A phenylalanine in a loop near the target's C terminus is the most distinctive feature of this site, which also takes in a neighbouring helix and a stretch near the N terminus. The target is a DUF4468 domain-containing protein from Bacteroidota, and the binder is a nanobody. All structures and binding effects here are predicted, and none are measured.

Target: MKKFFYVVLFSFFVSQLHAQTPTLTKGETISYLDKKIKESIGHNWTNNNGTIGKISSASVIQTEKGIKIEFRIDYQRTISYEFNPKLISSVTEYTNGTSSPVNEIRLSLNGNVCIHYNNGQTNSVSYGNLPYLKADADNFQKISKAFNHLKALLAAEDDPFGQ

Starting nanobody: EVQLVESGGGLVQAGESLRLSCAASGSISSFIVVGWYRQPPGKQREGVAAIIGDDKEYYAESVKGRFAISKANAKNTVYLQMNSLRPEDTAVYYCKVSREFSSYWGQGTQVTVSS

This is the structural model for those sequences.
């Protein structure tokens, strides 16, 4: 029993490095990101520019453009990023280096292709930002992997035979 | 590295069916795209069918309603069911699998449809 269970866990870990795990669907990947971003609810979102505010709700949903990542801050203000994940150029981590319970992920995009809504204003920007909990040491890698997977799925949907 | 070997090609009459198989030397369950391409005589290789994200199927317009792609992850095999074959379906058929940063092709199998 323990040997079999250990072998399954080891195979799963190796599979993550060599893509042995079954691929997630688009819906499953979006649901995973939605779950991960909701873990930040109740925490202050802090970055280099200071504290944005307390995350009172969070979601990731599918849209015709791709996905929308949306936050409600202090039960009042809405911040969102809507973009096609195929246009992600990089996923980077921004560590606060303080006692903050969250770090920030920055999604860099190819061009000003993100519809950014913030406090009644809408702009086209080349990025998206989101917090994640530091307490899970693997969160950056897990979330980054999910975004890269979503990127590949949406690129393939736009050109199924151009791979 | 994954190796792909197609089988099931051959000579058939118009209107008949064939089922192609593509056996992989390793797991295919992790690939984002699995698909079939074909190269008709004297023409460029063209897409035929694909499964993306283990979810949605895509088909070339010329084969919609006649061909069906499927896969069996437990057998590491991709299939193409080809019904109502026409002379213009004559081609070498290739399977391809893709991940985010890598893709692999099979060697191809000849399908010839006589009128």
């Amino acid at each position: 029993m323990k040997k079999f269970f250990y072998v399954v866990l080891f195979s799963f870990f190796v599979s993550q490095l060599h893509a042995q795990t079954p691929t997630l669907t688009k819906g499953e990947t979006i649901s995973y990101l939605d779950k991960k971003i909701k873990e930040s609810i109740g925490h202050n979102w802090t970055n280099n520019n200071g504290t944005i505010g307390k995350i009172s709700s969070a979601s990731v949903i599918q849209t015709e453009k791709g996905i929308k990542i949306e936050f409600r801050i202090d039960y009042q203000r809405t911040i969102s990023y809507e973009f096609n994940p195929k246009l992600i150029s990089s996923v980077t981590e921004y560590t606060n280096g303080t006692s903050s319970p969250v770090n920030e992920i920055r999604l860099s995009l190819n061009g000003n292709v993100c519809i950014h809504y913030n406090n009644g204003q809408t702009n086209s920007v080349s990025y998206g930002n989101l917090p994640y909990l530091k307490a899970d040491a693997d969160n950056f890698q897990k979330i980054s992997k999910a975004f890269n997977h979503l990127k590949a799925l949406l690129a393939a949907e736009d050109d199924p035979f151009g791979q | 590295e994954v190796q792909l070997v197609e089988s099931g090609g051959g000579l058939v009459q118009a209107g008949e069916s064939l089922r192609l198989s593509c056996a992989a030397s390793g797991s295919i369950s992790s690939f984002i795209v699995v698909g079939w391409y074909r190269q008709p005589p004297g023409k460029q290789r063209e897409g035929v069918a694909a499964i993306i994200g283990d979810d949605k199927e895509y088909y070339a317009e010329s084969v919609k309603g006649r061909f069906a792609i499927s896969k069996a992850n437990a057998k590491n095999t991709v299939y193409l069911q080809m019904n109502s074959l026409r002379p213009e379906d004559t081609a070498v058929y290739y399977c391809k699998v893709s991940r985010e940063f890598s893709s692999y092709w099979g060697q191809g199998t000849q399908v010839t449809v006589s009128s």

Numbering runs sequentially along each chain, without an antibody scheme. At the start, binder Y37 and A50 meet that phenylalanine, target F161, while binder S29 forms a backbone hydrogen bond with target T23. Each trial makes substitutions in the reference, the best nanobody so far.

Q: In trial 1, does the variant with G to L at position 53 (CDR2) and E to F at position 100 (CDR3) gain or lose predicted affinity?

A: It loses a great deal. Binder G53 grazes target T23 to T25 and L153, and binder E100 rests against target A152. The variant cannot be placed reliably on the target, so its contacts offer no explanation, and neither substitution can be blamed alone.

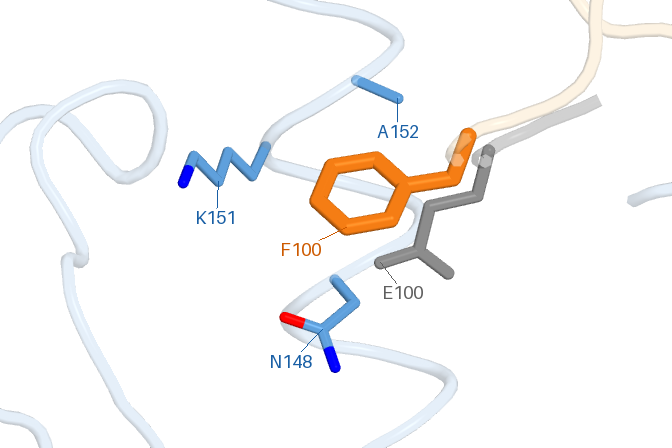
E to F at position 100 beside target N148, K151 and A152, with the old side chain gray, the new one orange and target residues blue. Each close-up shows one of several predicted models, with close polar atoms joined by dashes; some don't hold up in repeat predictions, and the text doesn't count them.

Q: In trial 2, is the target expected to be bound less tightly after D to L at position 55 and Y to R at position 59, both in CDR2?

A: No, about equally tightly. The leucine only brushes target T25, and either residue at position 59 just skims target F161. Binder I52 loses contact with target E157. Both positions seem peripheral, and the reference stays.

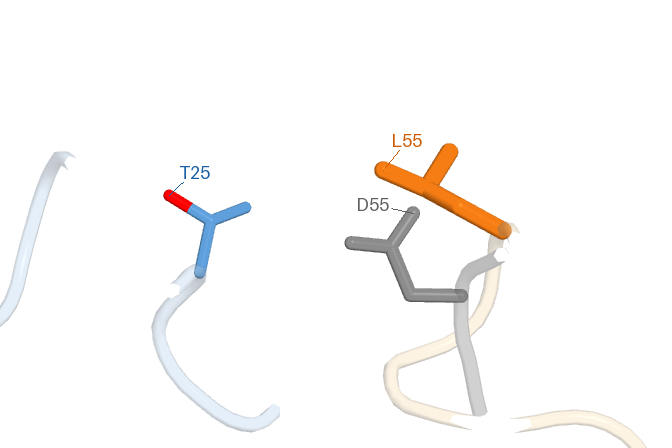
D to L at position 55, with target T25.

Q: In trial 3, does G to V at position 53 compromise predicted recognition?

A: No, recognition improves, and this variant becomes the reference. Where glycine offered no side chain, valine settles against target T23 and L24, probably filling spare room with a compact nonpolar group. Binder D54 now reaches target T25, although it also approaches the like-charged target E157, and binder I52 leaves target P160.

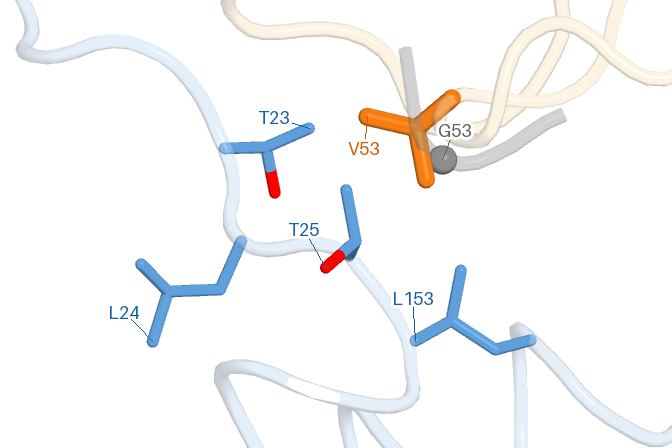
G to V at position 53, with target T23, L24, T25 and L153.

Q: Trial 4, briefly: S to K at position 98 (CDR3) and predicted binding?

A: Little effect. Serine hardly reaches target Q163, whereas lysine lies against it and hydrogen-bonds to its backbone. Binder K96 loses its own bond to that backbone, so one lysine apparently just takes over from another. The reference stands.

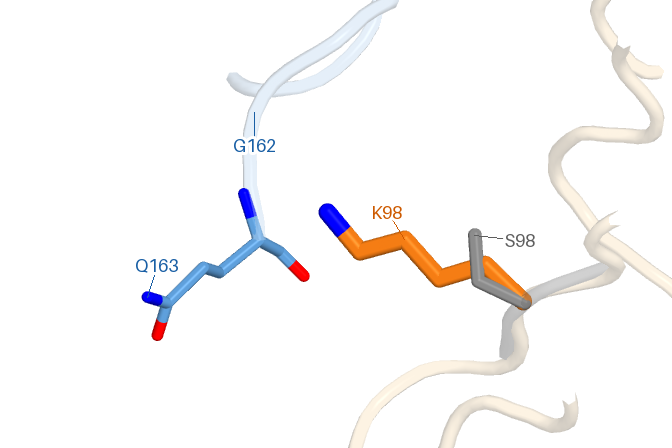
S to K at position 98, with target G162 and Q163.

Q: In trial 5, does the variant with I to T at position 52 (CDR2) and F to N at position 101 (CDR3) gain or lose predicted affinity?

A: It gains, and both substitutions carry forward. Binder I52 touched target A156 and E157, and binder F101 touched target N148, yet neither replacement keeps a steady contact. Instead, binder V53 gains target T25, binder D54 gains target K26, and binder I32 shifts from target H149 to A152. The smaller side chains may let the loops seat better, though their contributions cannot be separated.

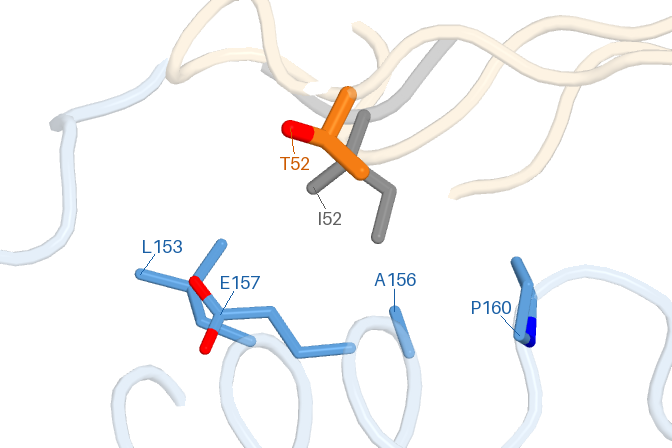
I to T at position 52, with target L153, A156, E157 and P160.

Q: In trial 6, is the target expected to be bound less tightly after S to G at position 27 (CDR1) and K to P at position 56 (CDR2)?

A: Yes, less tightly, so the reference stays. Position 27 gives up only a faint touch on target A19. Binder K56, despite lying near the positive target K26, forms a salt bridge with target E157 that proline cannot make. Binder V53 and D54 also lose target T25 and K26 respectively, while binder T52 and V53 gain target A156 and L153. The lost bridge and a shifted CDR2 are plausible causes.

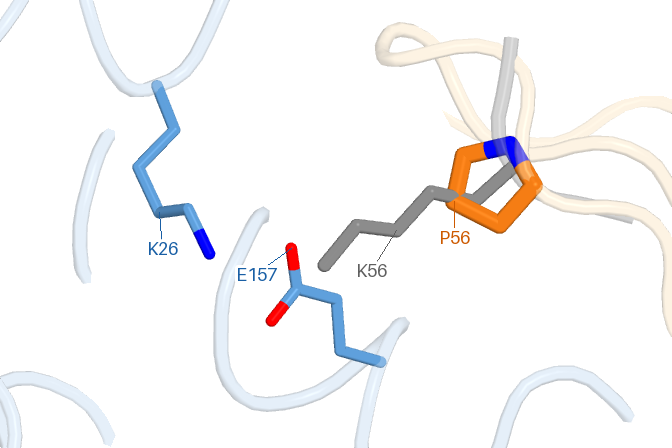
K to P at position 56, with target K26 and E157.

Q: In trial 7, do V to I at position 33 (CDR1) and Y to F at position 58 (CDR2) compromise predicted recognition?

A: No, recognition improves, and the pair enters the reference. Valine scarcely reaches target P160, but the longer isoleucine fits against both target A156 and P160. Phenylalanine keeps tyrosine's contacts with target E157 and P160, so the hydroxyl seems dispensable. The added nonpolar contact is the likelier explanation, although neither substitution is tested alone.

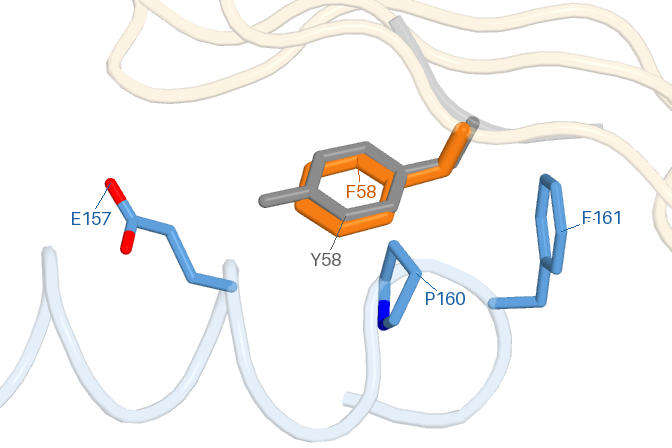
Y to F at position 58, with target E157, P160 and F161.

Q: Trial 8, briefly: S to K at position 98 plus S to A at position 103, both in CDR3, and predicted binding?

A: Essentially no effect, so neither is kept. Lysine again bonds to the backbone of target Q163, while the framework's Y37 loses a hydrogen bond to the backbone of target F161. Position 103 makes no lasting contact either way. Once more, one bond seems to be traded for another.

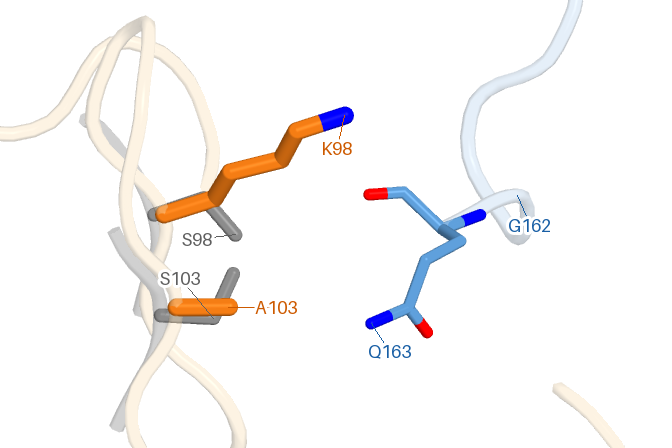
S to K at position 98 and S to A at position 103, with target G162 and Q163.

Q: In trial 9, does the variant with S to P at position 29 (CDR1) and E to W at position 100 gain or lose predicted affinity?

A: It loses affinity and is set aside. Binder S29 lies against target P22 and bonds to the backbone of target T23. Proline, which has no amide hydrogen and restricts the backbone, keeps just a trace of contact with T23. In the reference, binder E100 hydrogen-bonds to target H149 and touches A152, whereas tryptophan merely grazes A152. Either loss could matter.

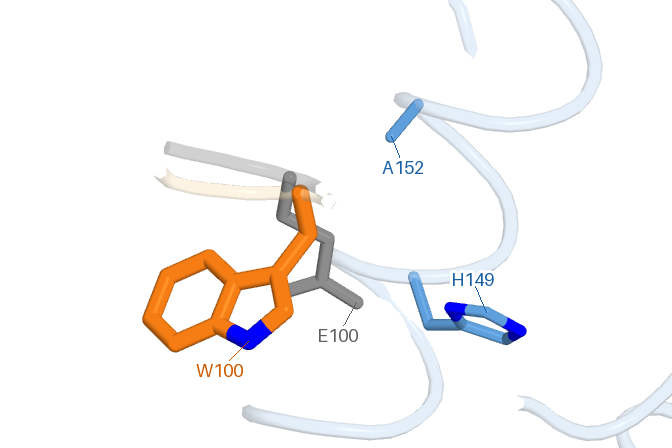
E to W at position 100, with target H149 and A152.

Q: In trial 10, is the target expected to be bound less tightly after V to G at position 53?

A: Yes, far less tightly, and valine stays. Its contacts with target T23 and T25 shrink to a glancing touch on T25. This lone reversal confirms the valine's importance in the models, probably through filling space and perhaps through steadying the loop.

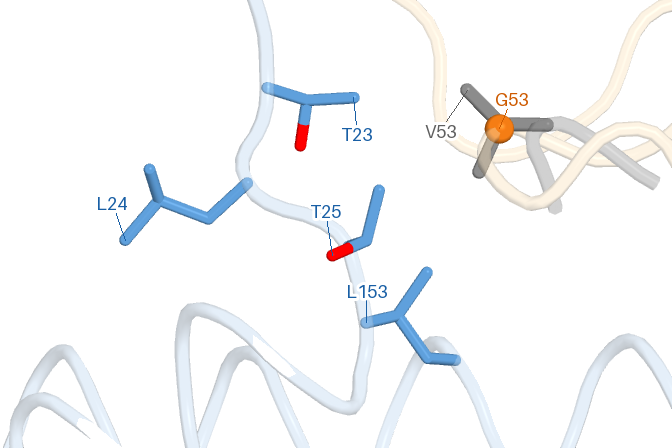
V to G at position 53, with target T23, L24, T25 and L153.

Q: In trial 11, do S to I at position 29 and T to G at position 52 compromise predicted recognition?

A: Yes, severely, and the reference holds. Isoleucine preserves serine's contacts with target P22 and T23. Binder T52 only skims target E157, yet with glycine there, binder V53, D54 and K56 lose close contacts with target T25, K26 and E157 respectively. Threonine may support the shape of CDR2, though a cost from isoleucine cannot be excluded.

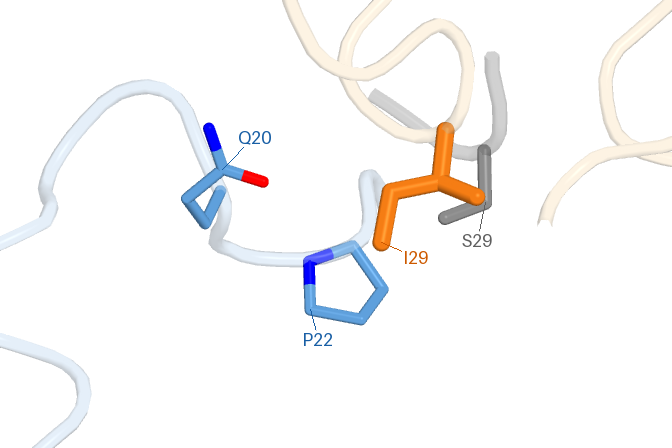
S to I at position 29, with target Q20 and P22.

Q: Trial 12, briefly: S to H at position 30 and I to P at position 33, both in CDR1, and predicted binding?

A: They impair it greatly and are dropped. Position 30 remains marginal near target T23. Proline keeps target P160 but loses A156, and binder E100 comes away from target H149 and A152. Proline may distort the backbone in a way that also displaces CDR3.

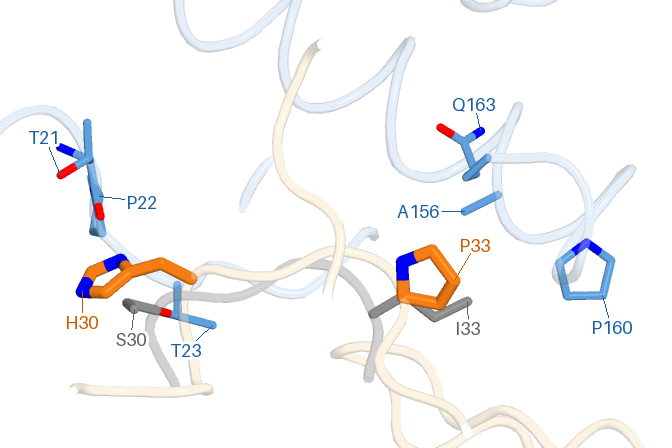
I to P at position 33 and S to H at position 30, with target T21 to T23, A156, P160 and Q163.

Q: In trial 13, does the variant with A to W at position 50 (CDR2) and E to H at position 100 gain or lose predicted affinity?

A: It loses heavily, leaving the reference in place. Tryptophan keeps alanine's contact with target F161 and adds contact and a backbone hydrogen bond with target P160. Histidine still bonds to target H149 but loses A152. These contacts do not explain so large a drop, though crowding or the lost negative charge might.

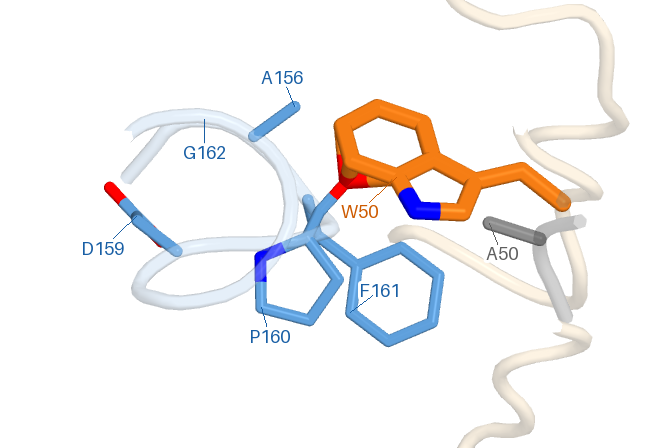
A to W at position 50, with target A156 and D159 to G162.

Q: In trial 14, is the target expected to be bound less tightly after I to E at position 32 (CDR1) and A to I at position 50?

A: Yes, much less tightly, so the reference stays. Position 32 abandons the nonpolar target A152 and L153 to hydrogen-bond with H149, while binder E100 trades that bond for a salt bridge with target K145. The new I50 adds target P160, but binder I33 loses it, and binder Y37 loses its bond to target F161. Extra contacts from binder V53 to target L24 and L153 do not compensate. A charge on a nonpolar patch and bulk near F161 are both plausible costs.

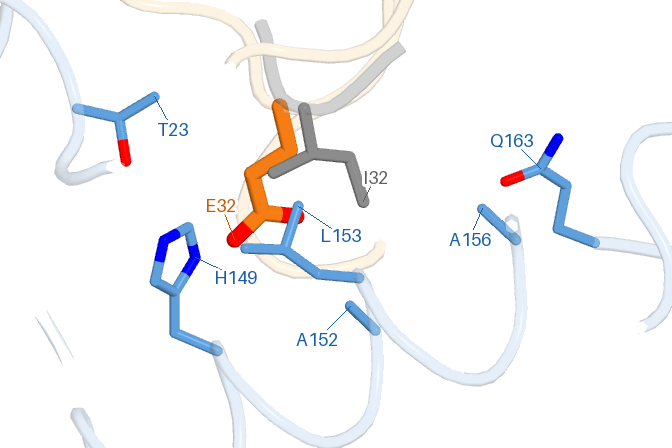
I to E at position 32, with target T23, H149, A152, L153 and A156.

Q: In trial 15, do I to M at position 32 and Y to F at position 59 compromise predicted recognition?

A: No, recognition is about the same, and the reference is retained. Methionine covers target A152 and L153 as isoleucine does, suggesting that nonpolar character matters more than exact shape. Position 59 still only brushes target F161, and binder I33 loses target A156 without evident overall cost.

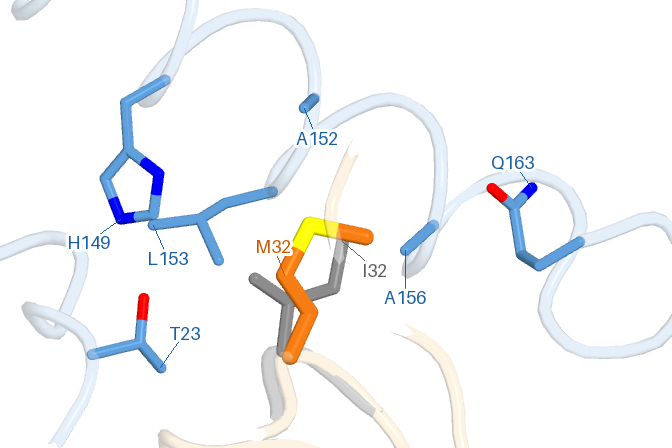
I to M at position 32, with target T23, H149, A152, L153 and A156.

The best design is the trial 7 variant, carrying I33, T52, V53, F58 and N101. It is predicted to bind far better than the start, with a confidently modelled interface.

Final nanobody: EVQLVESGGGLVQAGESLRLSCAASGSISSFIIVGWYRQPPGKQREGVAAITVDDKEFYAESVKGRFAISKANAKNTVYLQMNSLRPEDTAVYYCKVSRENSSYWGQGTQVTVSS

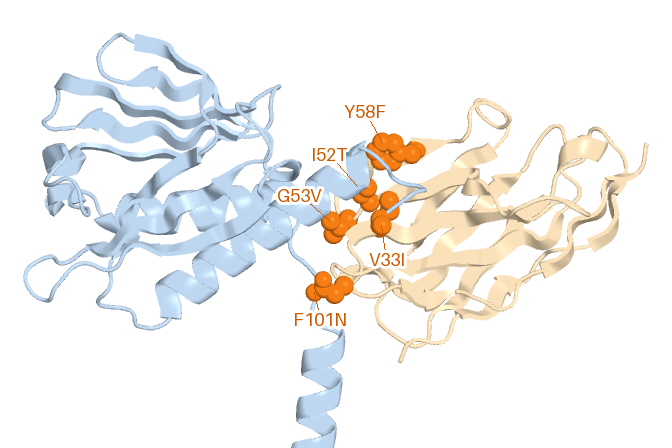
The final complex, with the target pale blue, the binder pale orange and side chains that differ from the start as orange spheres.

Against this target, the predictions favor valine at binder position 53 beside target T23 and T25, the only gain traced to a single substitution. They favor nonpolar side chains at binder positions 32 and 33 over target A152, L153, A156 and P160, an aromatic ring at position 58, and a small alanine at position 50 that shares target F161 with binder Y37. Around these sit polar contacts: binder S29 with the backbone of target T23, binder D54 with target K26, binder K56 with target E157, and binder E100 with target H149. Binder T52 and N101 are favored as a pair, despite making little direct contact.

The clearest thing to avoid in the binder is glycine at position 53. Paired substitutions also caution against glycine at 52, proline at 29, 33 or 56, a negative charge at 32, bulk at 50 and aromatic rings at 100. An added contact brings little predicted benefit when it displaces an existing one.